# Reshaping a minibinder against I-ApeII

The target is the homing endonuclease I-ApeII from Aeropyrum pernix.

Target sequence: MDQCLLEGYVAGIIDAEASLSVSIKIQEDLRCRVRVDPVFSITQDSKDVLNVVKNYFGCGRLMPKPGQEHLTLYVVDRLEALADCLIPKLDRLPLIVKKRGFEMFREIVLTLTRMKYRRVECCVIRDLVLKSYSLSSLNKKSKRKRSLEEILKIIPCDKAVEPPGER

Starting binder: MTREERKEVIRRVLNEKGRDNFDKYLSGKLSANLAADILLNLVEKDLKEHGHHHDVDDEDYEIAYEIFDELKQ

Computed backbone of the complex, before any changes:
Amino acid sequence: MDQCLLEGYVAGIIDAEASLSVSIKIQEDLRCRVRVDPVFSITQDSKDVLNVVKNYFGCGRLMPKPGQEHLTLYVVDRLEALADCLIPKLDRLPLIVKKRGFEMFREIVLTLTRMKYRRVECCVIRDLVLKSYSLSSLNKKSKRKRSLEEILKIIPCDKAVEPPGER
Amino acid sequence: MTREERKEVIRRVLNEKGRDNFDKYLSGKLSANLAADILLNLVEKDLKEHGHHHDVDDEDYEIAYEIFDELKQ
């Protein structure tokens, strides 16, 4: 398959089927009490499409979808794989539907990556939580278990909540 | 505190209080970064209980990763 055709095919699948999600979990034994877990995934009933996508990226894994084992899940959830494998290739794809969501997802992943060998800064975690809630608001059917205000109270950062920046 | 002194404190706290989360790291339930974050939170608390204030820094994370690598063998 021609490289341009392959990129168009993969972009179409991602626009239609991909989940760019950021899970926010309360975990009291963390210094900042909250963890931020970005996940890229695609669910399909055929492995053929997912193998094309996996081969295009060169990372991630296929597994039976938990609770719906007739479906297959392609997942990339390791921070290094997201930052070094997935995101550089997604940057090249002509996304339309998922373009804004990808831009927010990318910023979250790259910020987490910059903290990998550094002290975790809780006000940075707070800003990532704000961005993660903004990302999920792009999906009309997305639900969060907890309100943004509940999560922000837990994070030991004394900055006031700011409205999202326009730039 | 010297780097070696920090390493000995971090190793001690791992052995005394951090084995459960280190086992989660070994089993793949925690990433290395999250496991180090939890451990270094325990180290900060332990040092405070012994009358020392220490703000966790980037070198502490590097030391934690060294200890994790040593214990995997």

All structures and changes in binding described here were computed, not measured.

## The binder's second and third helices

The first step, L40Q/Y65E, was predicted to be deleterious. Binder L40 had only grazed target R31, while binder Y65 had hydrogen-bonded to the target's K116 backbone. Losing that tyrosine may have mattered, but the variant could not be placed reliably, and neither change was kept.

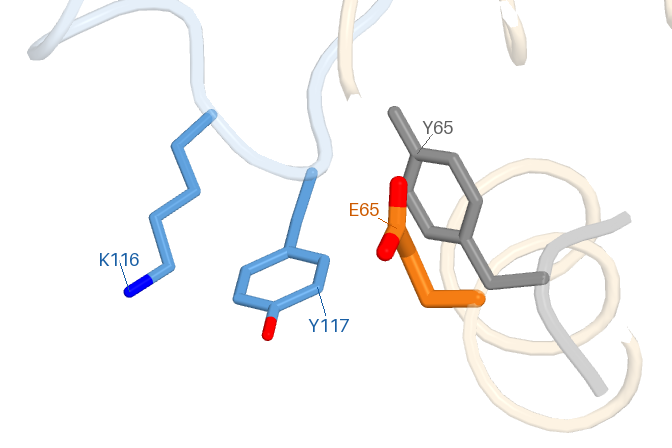
Y65E near target K116 and Y117, with the old side chain gray, the new one orange and target residues blue. Throughout, dashed lines are the polar contacts of just the one model drawn; only those that persist from model to model count as bonds in the text.

D37M/E44W was also deleterious in the prediction, leaving the binding mode uncertain. Binder D37 had rested against target L30 and R31, bonding to the latter's backbone, and binder E44 had formed a salt bridge with the same arginine. Hydrophobic replacements probably suited this positive partner poorly.

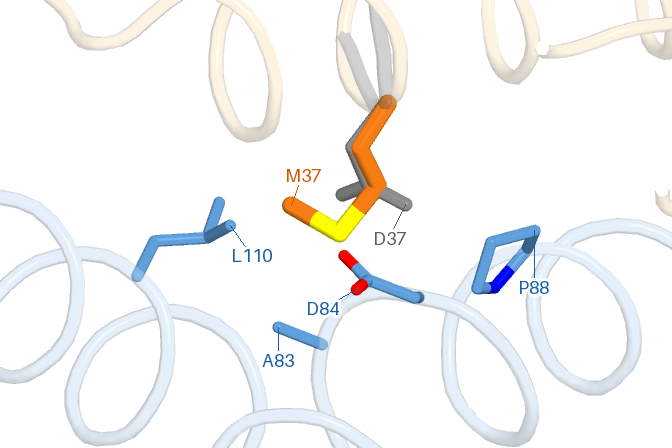
D37M, with the old binder overlaid on the new pose, near target A83, D84, P88 and L110.

I38F/Y61F was predicted to be beneficial and became the parent sequence. Binder F38 kept the contact with target D29 but lost L30, while the ring at binder position 61 went from touching target R119 and V120 to lying along Y117, R118 and R119. The binder also shifted, gaining hydrogen bonds to target Q27, D29 and R35, so neither change could take sole credit.

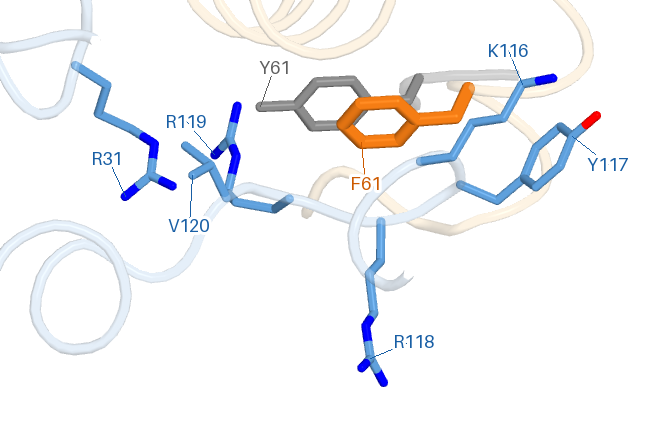
Y61F beside target R31 and the stretch from K116 to V120.

## The binder's loops and their neighbors

Next came S31E/F38I/V56A/F61Y, a predicted benefit that restored I38 and Y61 and was carried forward. Binder E31 reached target L79, where serine had made no lasting contact, and binder I38 regained target L30. Binder V56 had leaned on target R119; A56 hydrogen-bonded to it through the backbone, and Y61 touched only that arginine. The pose moved again, with the two loop changes now the only differences from the start.

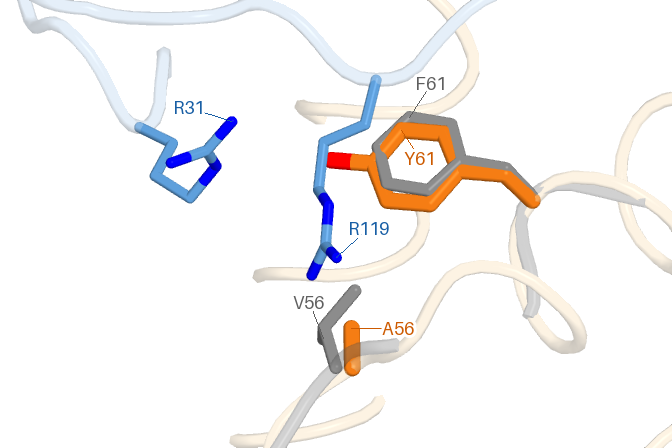
F61Y and V56A near target R31 and R119, with the old binder overlaid on the new pose.

The prediction for I38V/A56Y was deleterious. Binder Y56 preserved the backbone bond to target R119, but the shorter V38 no longer reached target L30, and salt bridges to target R31 and R119 disappeared elsewhere. Either change could have disturbed the fit.

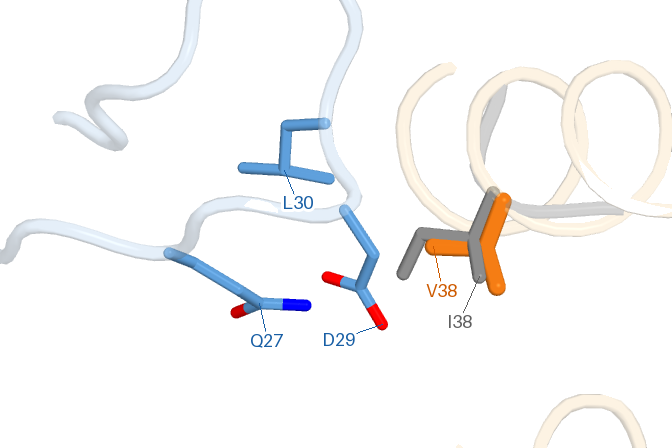
I38V beside target Q27, D29 and L30.

L34Y/N41W/A56W/D58E was predicted to be strongly deleterious. Binder Y34 added contacts with target R35 and V36, and the salt bridge from binder position 58 moved from target R119 to R118. Both tryptophans found surfaces to touch, but the hydrogen bonds their predecessors had made to target D29 and R119 were gone. The added bulk may have forced the accompanying shift in pose.

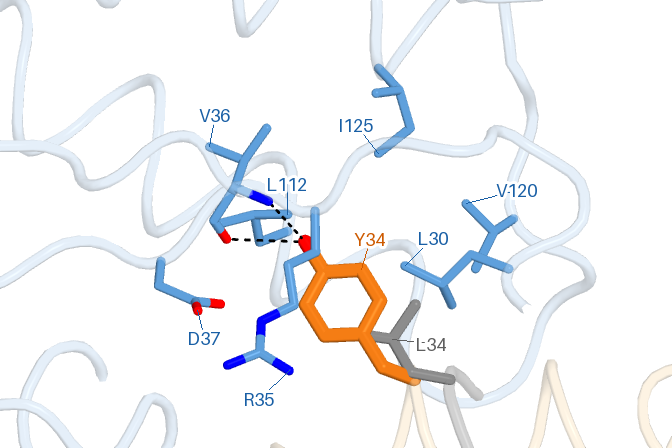
L34Y among target residues including L30, R35 and V36.

N33Q/D37M/D57S/Y61W likewise came out as strongly deleterious to predicted binding. In the parent sequence, N33 had bonded to the target backbone at M115 and K116, and binder D37 had held target R31 by a salt bridge and a hydrogen bond. Binder Y61 had touched target R119, which D57 only brushed. No dependable complex emerged; losing the polar anchors was one plausible cause.

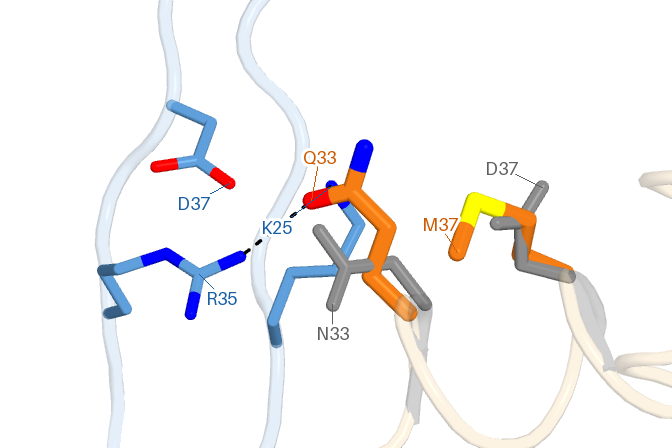
N33Q and D37M, with the old binder overlaid on the new pose, near target K25, R35 and D37.

## Around target D29 and R31

N21K/L40A/N41V/K48A was predicted to be beneficial and gave the next parent sequence. Binder K21 turned a faint contact with target D29 into a salt bridge. Binder V41 gave up asparagine's bond to the D29 backbone and settled against target R31, whose long stem offers a nonpolar surface. Binder A40 just skimmed that arginine, and position 48 made no lasting contact before or after. This step alone could not apportion the gain.

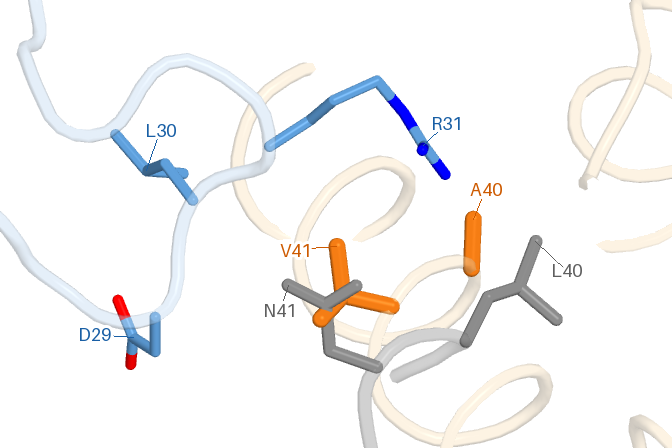
N41V and L40A beside target D29, L30 and R31.

On its own, A40E was computed to be deleterious. An acid near target R31 might look attractive, but glutamate, like alanine, hardly touched it. Elsewhere, binder E31 lost contacts with target R78 and L79. The local contacts did not explain the result.

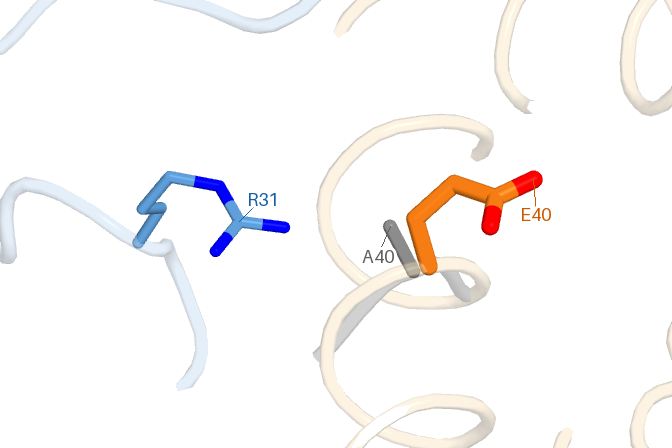
A40E next to target R31.

## Target L79 and the R118 loop

N33Y brought a predicted benefit and joined the parent sequence. Binder N33 had by now been making only a glancing contact with target L79, whereas tyrosine lay against both L79 and L112. An aromatic ring probably covered these leucines better than a small polar amide could.

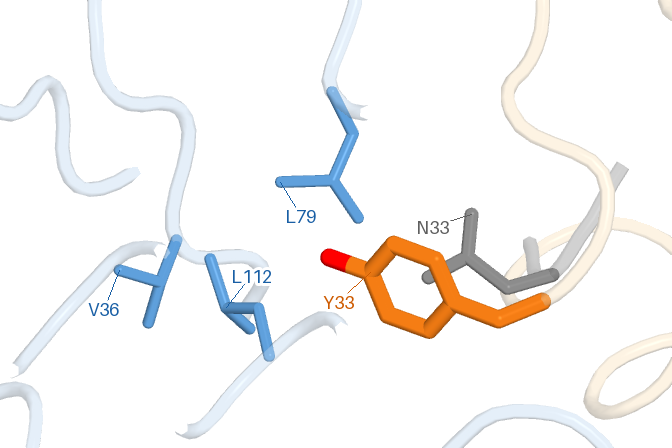
N33Y with target V36, L79 and L112.

For D58L, the predicted effect was strongly deleterious. Binder D58 had formed a salt bridge with target R118 and a hydrogen bond to the R119 backbone. Leucine could make neither and only grazed target Y117 and R118. Because the two side chains are similar in shape, the loss pointed to the carboxylate's chemistry.

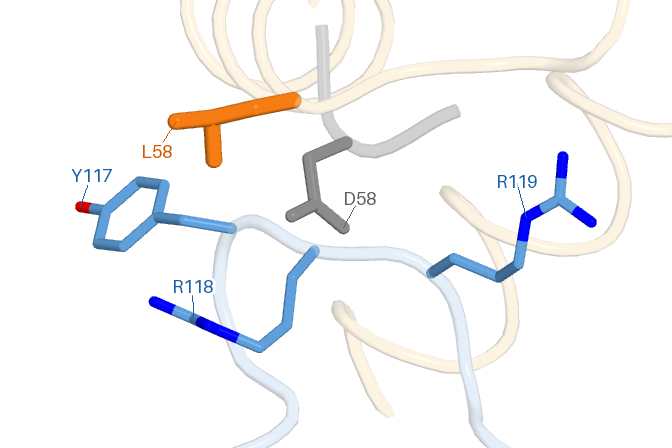
D58L beside target Y117, R118 and R119.

V9E/E31D/D37E/V41N was predicted to be strongly deleterious too, and yielded no trustworthy placement. Binder V9 had made no steady contact, but E31 had bonded to the target's L79 backbone, and binder D37 and V41 had both engaged target R31. The acid swaps preserved charge while altering reach, which may have spoiled those bonds, though the other changes could also have contributed.

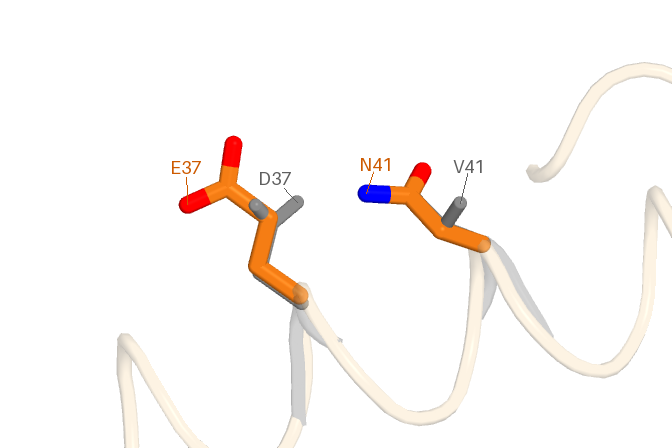
D37E and V41N, with the old binder overlaid on the new pose and no target residue near enough to draw.

The single change E31R was strongly deleterious in the prediction. Binder E31 had nestled against target L79 and bonded to its backbone; with arginine, the complex could not be modelled reliably. Arginine's side chain cannot stand in as a hydrogen-bond acceptor, and its charge may have been unwelcome near target R78.

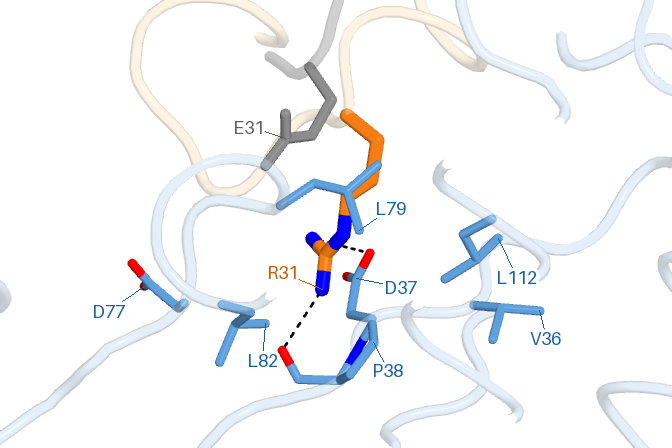
E31R among target residues including D77, L79, L82 and L112.

## Along the target's D29 to V36 stretch

The reversion K21N was predicted to be neutral, and the parent sequence kept its lysine. The salt bridge to target D29 faded to a slight touch, while contacts with target R78 and V36 appeared elsewhere. That bridge therefore seemed dispensable, suggesting that the earlier gain from N21K/L40A/N41V/K48A owed more to the other changes.

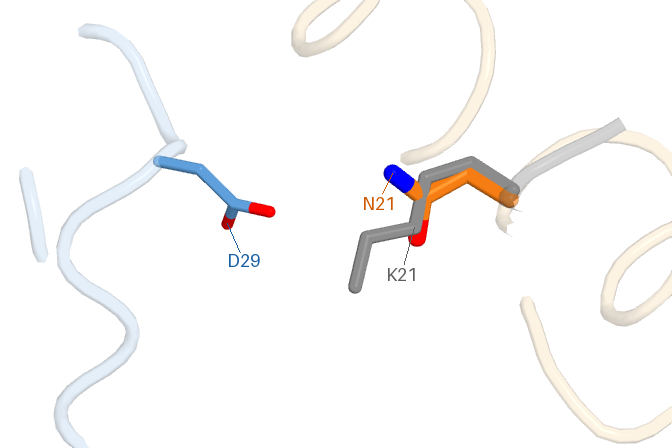
K21N next to target D29.

E31D/L34Y/V41N/A48K had a deleterious predicted effect. Binder Y34 and N41 gained hydrogen bonds to the target backbone at V36 and D29, respectively, and binder K48 made no steady contact. However, the shorter binder D31 lacked glutamate's bond to target L79, and binder Y33 left target L79 and L112. Those losses may have outweighed the new bonds.

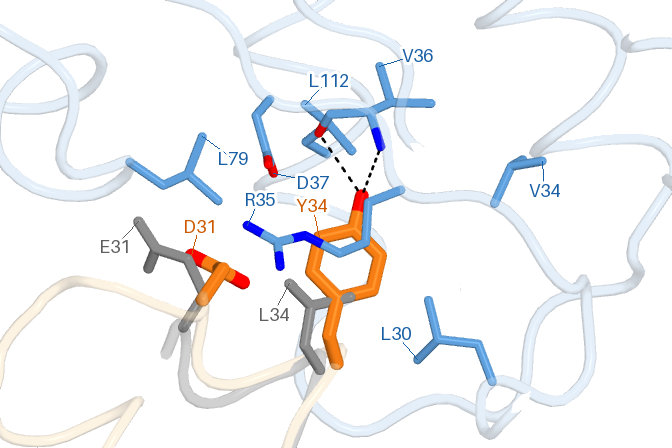
L34Y and E31D near target residues including L30, R35, V36 and L79.

Y61I was predicted to be deleterious. Binder Y61 had hydrogen-bonded to target R31 while lying against R118 and R119. Isoleucine still touched the latter pair and added target Y117, but the hydrogen bond vanished, as did the salt bridges from binder D37 and E44 to target R31. Tyrosine may have helped position that arginine in this parent sequence, although phenylalanine had been accepted in an earlier pose.

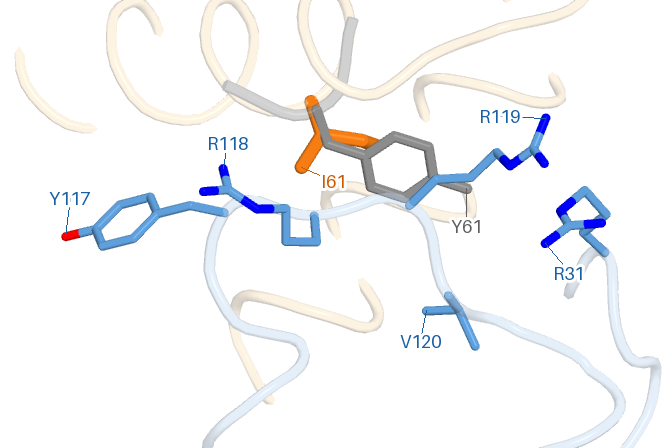
Y61I with target R31 and the stretch from Y117 to V120.

## The interface as a whole

The best design was the parent sequence established by N33Y. It carried N21K/S31E/N33Y/L40A/N41V/K48A/V56A and was predicted to bind far better than the starting binder, with a confidently modelled interface.

Final binder: MTREERKEVIRRVLNEKGRDKFDKYLSGKLEAYLAADILAVLVEKDLAEHGHHHDADDEDYEIAYEIFDELKQ

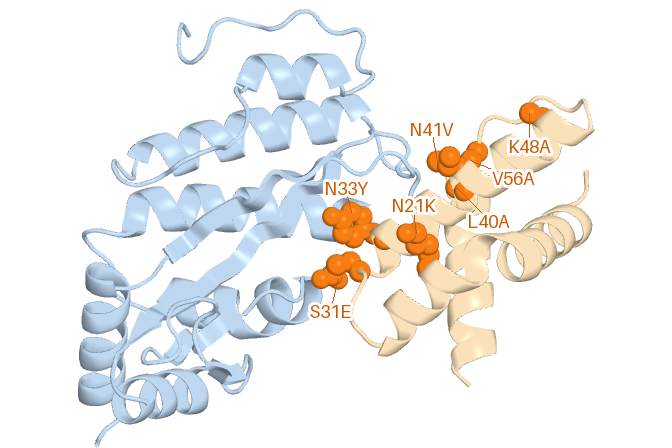
The final complex, with the target pale blue, the binder pale orange and side chains that differ from the start as orange spheres.

Against this target, the predictions favor well-placed acids that also bond to the target's backbone: binder E31 at target L79, binder D37 at target R31 and binder D58 at target R118 and R119. Single changes support E31 and D58 directly. The case for D37, and for binder E44 between target R31 and R119, rests on contacts and combined changes.

They also favor tyrosine at binder position 33, covering target L79 and L112, and at binder position 61, linking target R31 to the R118 loop. Moderate nonpolar side chains at binder positions 34, 38 and 41 suit the surface around target L30 and R31, with alanine serving at binder positions 40 and 56. Binder position 21 accepts lysine or asparagine.

The predictions argue against arginine at binder position 31, leucine at 58, glutamate at 40 and isoleucine at 61. Combinations that added several bulky rings or changed the length of the key acids also fared worse, even when they created new contacts.